The binder covers a mostly helical surface of a phage protein from Bacillota, where exposed leucine and phenylalanine side chains lie alongside glutamates and lysines. It is a nanobody (VHH) of 124 residues. All structures and binding outcomes described here are computed, and none has been measured.

Target: MTTQKPTISGQTQSGFKYVLKKKDLNNFELFEALSELQDNPLLLPKVVLLLLGCEQKKMLYDHVREKDGTVPIEKIEKEITDIFKQVKEIKN

Starting binder: DVQLVESGGGLVQPGGSLRLSCAYSGSIRRIWAIDWYRQAPGKERELVAGIAFALLGLADSTNYADSVKGRFTISRDSAKNTVYLQMNSLKPEDTAVYYCNAGYIGPSGFEEYWGQGTQVTVSS

Modelled complex:
């Protein structure tokens, strides 16, 4: 018997709480953006949008925002990598 | 398609050191992470250490289980397509089969590949 939840929720190492829709993880446009990311780092905001949606993207930006208002690229990358690692571990 | 081959396991005395290797081949550009897991007899497989390959070329990110922090070090030699697990100050409770696991971005989303494992035995 297989029971599937429509969402996956978790918290990154820095404390960002997220909720992913499983349908978004099975989205070909997300796969396409990820497959091109190494060759075009400017796709990172698109990956964030496809993975989290608009509301959580804004929340993520605010979560890592520095006192001077900047959103550091390396912190965004770390948060996204943390989410991917947790998704990978759930499948195991 | 990705293939993983672990090596470097063996028998060692408590306090000793070993270096495990995970050689990866195939569609290596799609690999985004290599993790080491271990499984002792009668126990569940557990994450030991992981390295996430830099998505934007900035820096690889490493993580460790609390039980191995300060004793184990994961590293990557991309020229040799190999990830290493340096294990120092080994204890009998580190005895397990160690498995390499690759995170892979494929057409059906996130995929995983496993190696066959290498035995590490720490005995007094």

Residues are numbered sequentially along each chain, without an antibody numbering scheme. Mutations are always in the binder. Each mutant is built on and compared with the reference, the best design up to that point.

At the start, the binder's CDR1 meets target Asp39, Phe84, Lys85 and Lys88, while CDR2 lies over target Leu37, Pro41, Leu44, Glu74 and Glu77. CDR3 reaches target Phe31, Leu34, Phe84, Lys88, Lys91 and Asn92.

## Mutant 1: W32Y+L56V+G57Y

W32Y+L56V+G57Y is predicted to make the binder bind better. In CDR1, Tyr32 keeps the tryptophan's contacts with target Phe84 and Lys88 but not Lys85. In CDR2, Val56 still meets target Leu37 and Pro41 but no longer reaches Leu44. Tyr57, replacing a glycine without steady contact, lies against target Pro41 and Ile73 and forms a backbone hydrogen bond to Glu77. Covering this nonpolar patch plausibly helps, although no mutation is isolated. The mutant becomes the reference.

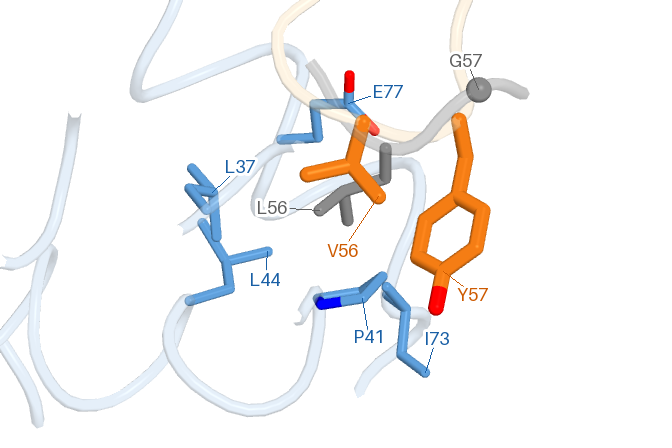
L56V and G57Y near target Leu37, Pro41, Leu44, Ile73 and Glu77, with old side chains gray, new ones orange and target residues blue. Here and below, any dashes link polar atoms that lie close in one sampled model; only those that persist from model to model count as bonds in the text.

## Mutant 2: A33I+I105V

A33I+I105V appears to be neutral for predicted binding. Ile33 in CDR1 adds target Lys85 to the alanine's contact with Lys88, and Val105 in CDR3 touches target Phe31 as well as Leu34. Binder Glu112 gains a salt bridge to target Lys88, while binder Asp35 loses its bridge to Lys85. Gains and losses may cancel, and the reference stays.

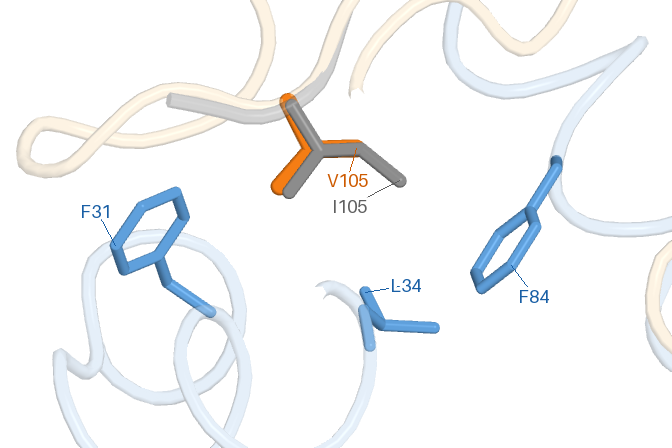
I105V beside target Phe31, Leu34 and Phe84.

## Mutant 3: A33F+G106S

A33F+G106S weakens modelled binding. The complex cannot be placed reliably, so there are no new contacts to interpret. In the reference, binder Ala33 sits against target Lys88, and Gly106 in CDR3 only grazes target Phe31. A phenyl ring may be too bulky at position 33, but this mutant cannot separate the two mutations. Neither is kept.

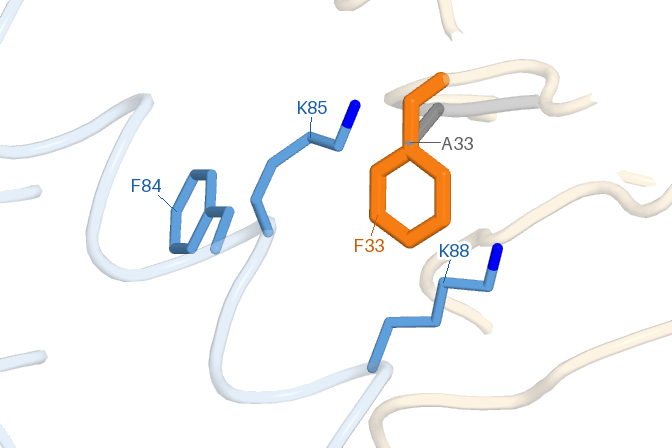
A33F near target Phe84, Lys85 and Lys88.

## Mutant 4: L58S+I105V

The predicted grip of L58S+I105V on the target tightens. In CDR2, Ser58 gives up the leucine's contacts with target Glu74 and Lys78, keeps the backbone hydrogen bond to Glu77 and adds a side-chain bond to it. Binder Leu55 gains contact with target Leu37 and Thr81, and Val105 again adds target Phe31. A smaller residue at 58 may let the loop settle more closely, though the valine could also contribute. Both mutations are carried forward.

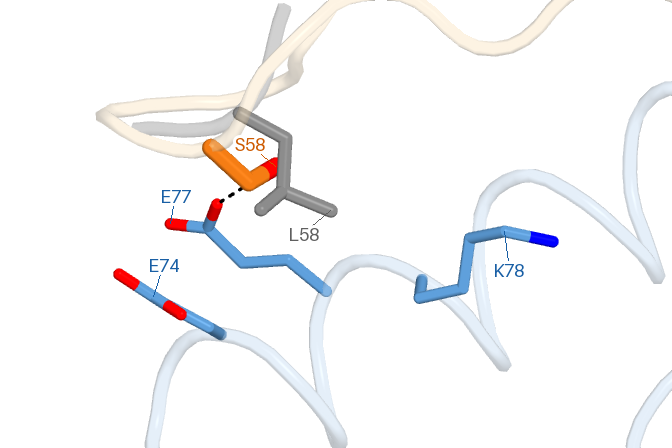
L58S beside target Glu74, Glu77 and Lys78.

## Mutant 5: R30L+P107W

R30L+P107W is expected to bind on a par with the reference. Both positions already touch target Phe31. Leu30 in CDR1 extends to target Ser35 and Trp107 in CDR3 to target Phe28, while the binder's framework Tyr37 loses its packing against target Asn92. The added nonpolar contact brings no evident net gain, and the reference is unchanged.

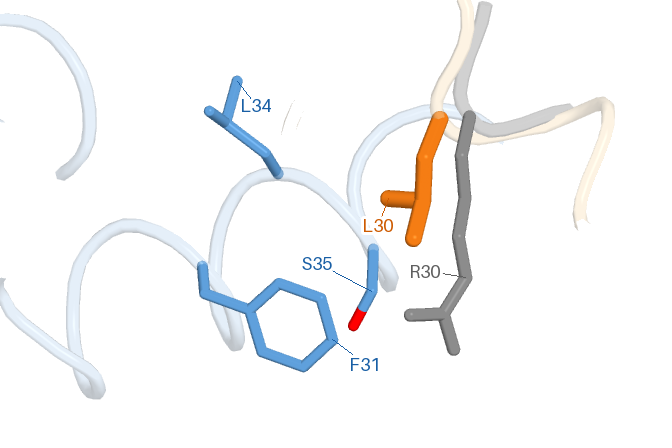
R30L near target Phe31, Leu34 and Ser35.

## Mutant 6: G50A+N101L+S108A

The computed affinity of G50A+N101L+S108A is much lower than that of the reference. In CDR3, Leu101 cannot make the asparagine's hydrogen bond to target Lys88, and Ala108 remains marginal at target Asn26. In CDR2, Ala50 loses the glycine's faint contact with target Lys85. Binder Asp35 also loses its salt bridge to Lys85, and Ala52 its contact there. Disrupted polar pairing with the lysines is a likely cause, though no single mutation can be blamed. All three are dropped.

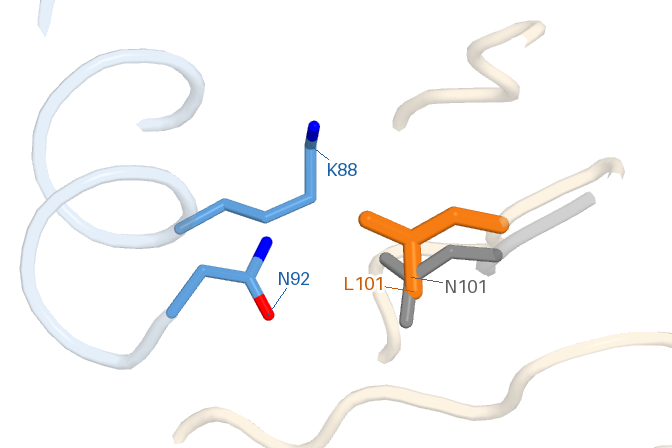
N101L beside target Lys88 and Asn92.

## Mutant 7: D35L

D35L is predicted to make the binder bind far worse. Asp35 in CDR1 forms salt bridges with target Lys85 and Lys88, and with leucine in its place no dependable complex emerges. This lone mutation suggests that the neighboring positive charges need a carboxylate partner, which a hydrocarbon side chain cannot supply. Asp35 stays.

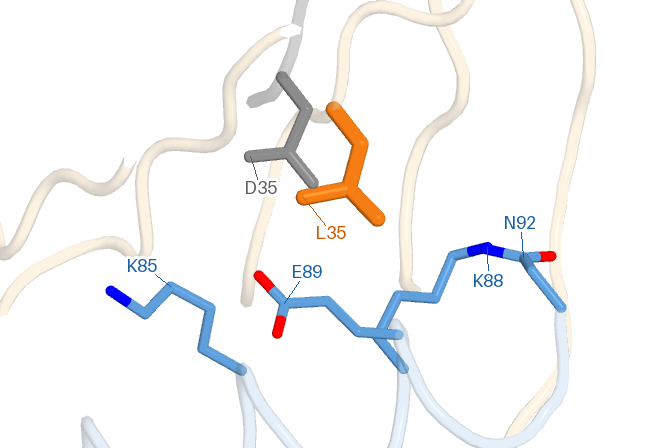
D35L near target Lys85, Lys88, Glu89 and Asn92.

## Mutant 8: R29A+G106S

R29A+G106S appears to boost predicted binding. Ala29 in CDR1 gives up the arginine's salt bridge to target Asp39 and hydrogen bond to Gln38, while Ser106, like the glycine, only brushes target Phe31. Binder Arg30 trades contact with Phe31 for a hydrogen bond to the backbone of target Leu34, and binder Pro107 gains target Phe28. These neighboring shifts may outweigh the lost bridge. The mutant becomes the reference, and its tolerance of Ser106 points to A33F as the likelier problem in mutant 3.

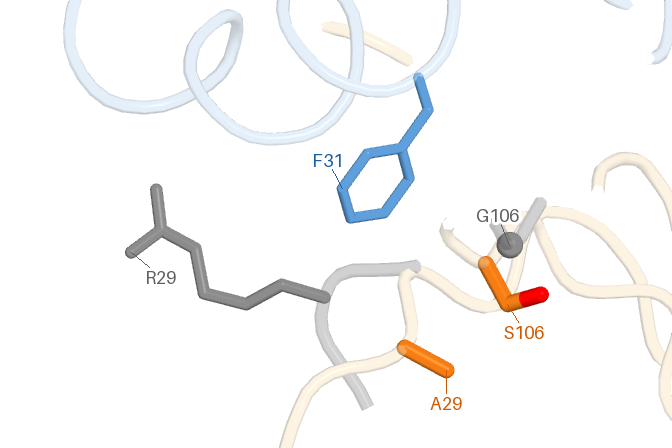
R29A and G106S with target Phe31, the old binder laid onto the new pose.

## Mutant 9: L55K

L55K greatly weakens modelled binding. Leu55 in CDR2 nestles among target Leu37, Glu77, Ile80, Thr81 and Phe84, whereas the lysine keeps only the backbone hydrogen bond to Glu77. Binder Val56 also loses target Leu37, and binder Arg30 its bond to target Leu34. A charged group is probably costly in this largely nonpolar site, even with a glutamate nearby. The leucine is retained.

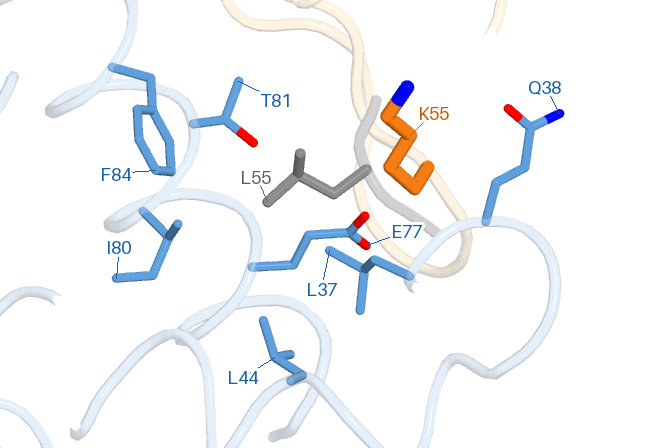
L55K among target Leu37, Gln38, Leu44, Glu77, Ile80, Thr81 and Phe84.

## Mutant 10: I28N

With I28N, the binder's computed grip tightens. Ile28 in CDR1 has no steady target contact, and the asparagine only skims target Phe31. Binder Tyr57 gains packing against target Glu77, while Leu55 and Val56 lose their backbone hydrogen bonds to it. These contacts do not explain the improvement. Asn28 is carried forward.

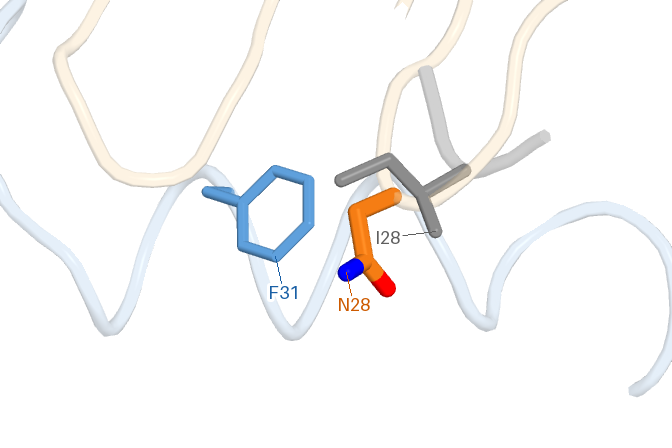
I28N near target Phe31.

## Mutant 11: Y32K+G50R

Y32K+G50R is expected to be far inferior to the reference in binding, and it yields no trustworthy arrangement of the complex. In the reference, binder Tyr32 rests against target Phe84 and Lys88, and Gly50 lies just within reach of target Lys85. Both mutations bring positive charge toward these lysines, so repulsion is plausible, as are crowding at position 50 and the loss of aromatic packing at 32. Neither is kept.

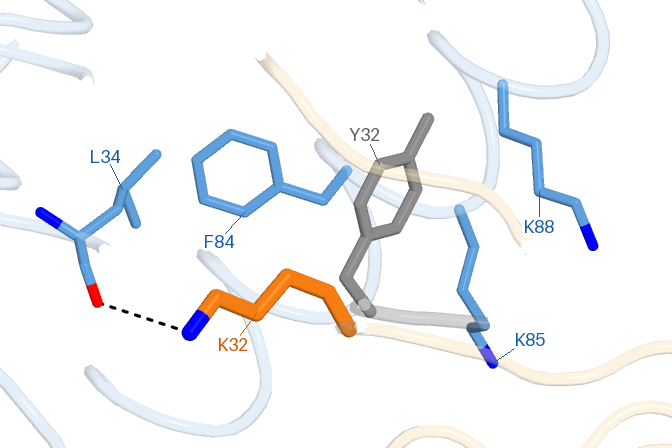
Y32K near target Leu34, Phe84, Lys85 and Lys88.

## Mutant 12: R30Y+S58A

The predicted affinity of R30Y+S58A is higher than that of the reference. Tyr30 keeps the arginine's packing against target Leu34 without the hydrogen bond to its backbone. Ala58 loses the serine's side-chain bond to target Glu77, keeps the backbone bond and touches Glu74. Binder Val56 regains its backbone bond to Glu77. Small size therefore seems to matter more than a hydroxyl at 58, although the credit cannot be divided. The mutant becomes the reference.

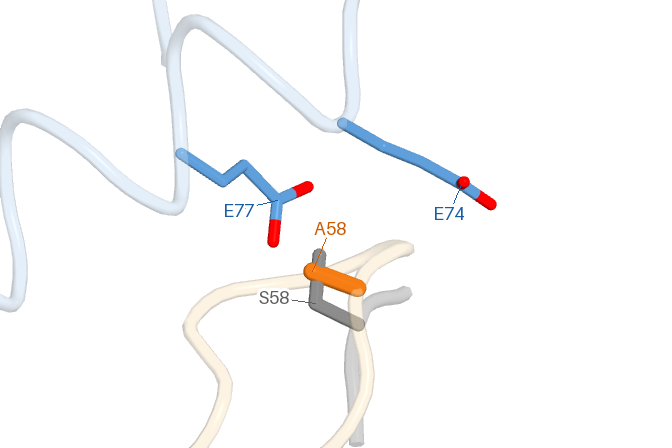
S58A beside target Glu74 and Glu77.

## Mutant 13: D35T

D35T is predicted to make the binder bind worse. The salt bridges to target Lys85 and Lys88 disappear, leaving the threonine in only faint contact with Lys88. Together with D35L, this suggests that the position needs negative charge and that a small polar side chain is not enough. The reference stays.

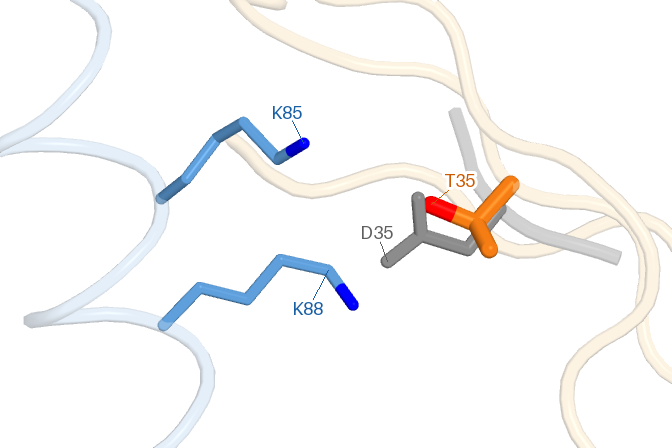
D35T beside target Lys85 and Lys88.

## Mutant 14: F53Y+S108G

F53Y+S108G appears to compromise predicted binding. Before and after mutation, position 53 in CDR2 only grazes target Thr81, and position 108 in CDR3 only grazes target Asn26. The contacts offer no explanation, though the glycine could make its loop more flexible. Both mutations are dropped.

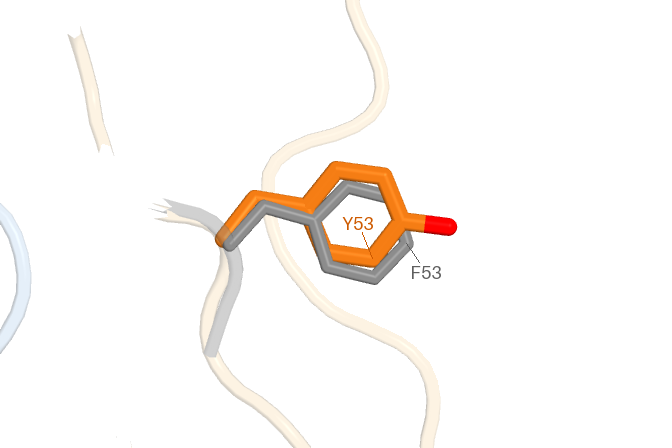
F53Y, with no target residue close enough to be drawn.

## Mutant 15: Y30R+A52Q+Y57F

Y30R+A52Q+Y57F weakens modelled binding. Arg30 recovers the hydrogen bond to the backbone of target Leu34 but loses the tyrosine's packing. Gln52 in CDR2 keeps contact with target Lys85 and adds hydrogen bonds to Asp82 and the Thr81 backbone. Phe57 exchanges packing against target Glu77 for Leu44, and binder Ala58 loses target Glu74. The new hydrogen bonds may not repay the cost of shielding polar groups from water, but the cause is unresolved. The reference is unchanged.

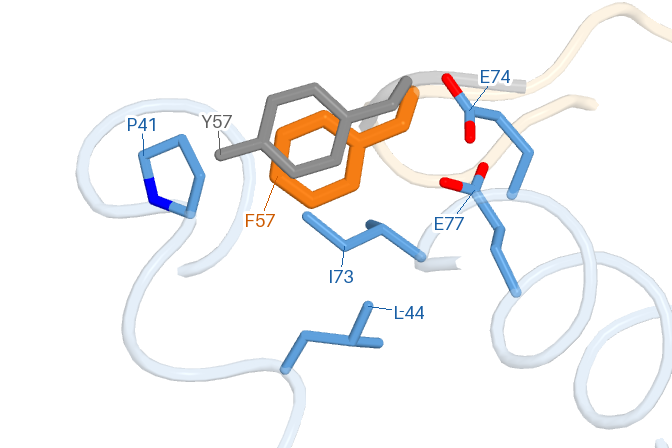
Y57F among target Pro41, Leu44, Ile73, Glu74 and Glu77.

## Mutant 16: L55F+S106A+E112I

The computed grip of L55F+S106A+E112I neither tightens nor loosens. Phe55 keeps the leucine's contacts, adds target Leu34 and Phe84, and forms backbone hydrogen bonds to Gln38 and Glu77. Ala106 remains marginal at target Phe31. In CDR3, Ile112 trades the glutamate's contact with target Lys88 for Lys91 and Asn92. The site around position 55 seems to accept a larger nonpolar residue, though any benefit may be offset by the other mutations. None is carried forward.

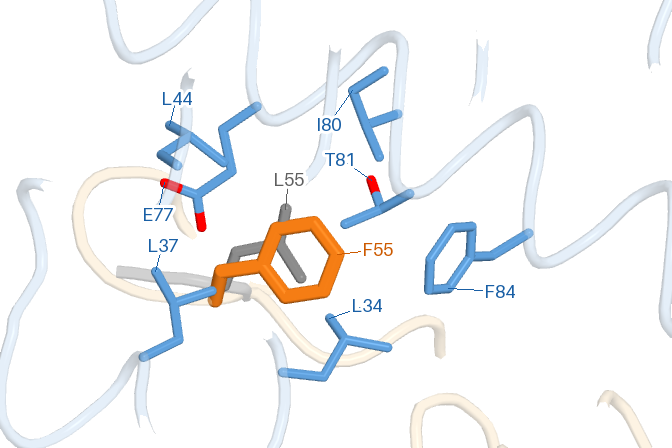
L55F among target Leu34, Leu37, Leu44, Glu77, Ile80, Thr81 and Phe84.

## Final design

The best design is mutant 12, which differs from the start by I28N+R29A+R30Y+W32Y+L56V+G57Y+L58A+I105V+G106S. It is predicted to bind far better than the starting binder, and its interface is modelled with confidence.

Final binder: DVQLVESGGGLVQPGGSLRLSCAYSGSNAYIYAIDWYRQAPGKERELVAGIAFALVYAADSTNYADSVKGRFTISRDSAKNTVYLQMNSLKPEDTAVYYCNAGYVSPSGFEEYWGQGTQVTVSS

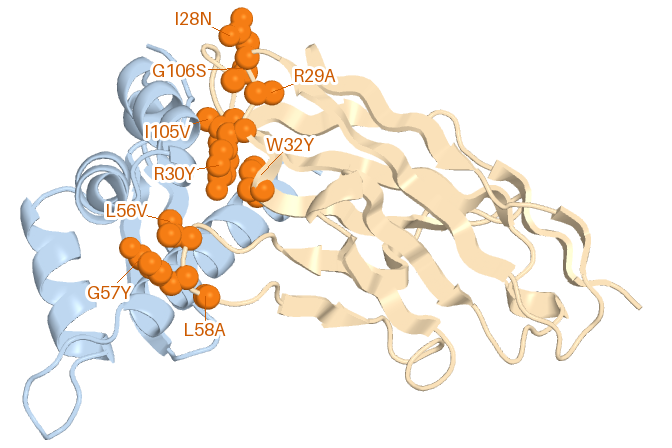
The final complex, with the target pale blue, the binder pale orange and side chains that differ from the start as orange spheres.

## What the target wants

The predictions most clearly favor two binder features, each tested by single mutations. One is aspartate at position 35, paired with target Lys85 and Lys88. The other is a nonpolar residue at 55, leucine or possibly phenylalanine, set among target Leu37, Ile80 and Thr81.

Evidence from combined mutations favors valine at 56 and tyrosine at 57 over the target patch of Leu37, Pro41 and Ile73, followed by a small residue at 58. The backbone of this stretch hydrogen-bonds to target Glu77. The favored design also places Tyr30 against target Leu34, Tyr32 against Phe84 and Lys88, and Asn101 in a hydrogen bond with Lys88. Binder Val105 and Pro107 cover target Phe28, Phe31 and Leu34. Binder Phe110, never mutated, rests against target Leu25, Phe84 and Val87. Asparagine is preferred to isoleucine at binder position 28 for unclear reasons, and the salt bridge from position 29 appears dispensable.

The predictions argue against removing the charge at binder position 35 or placing lysine at 55. Less directly, they disfavor positive charge at 32 and 50, an aromatic ring at 33 and a nonpolar residue at 101. Extra contacts alone do not reliably improve predicted binding, so the favored approach is to match nonpolar patches with nonpolar side chains while keeping polar partners for the target's lysines.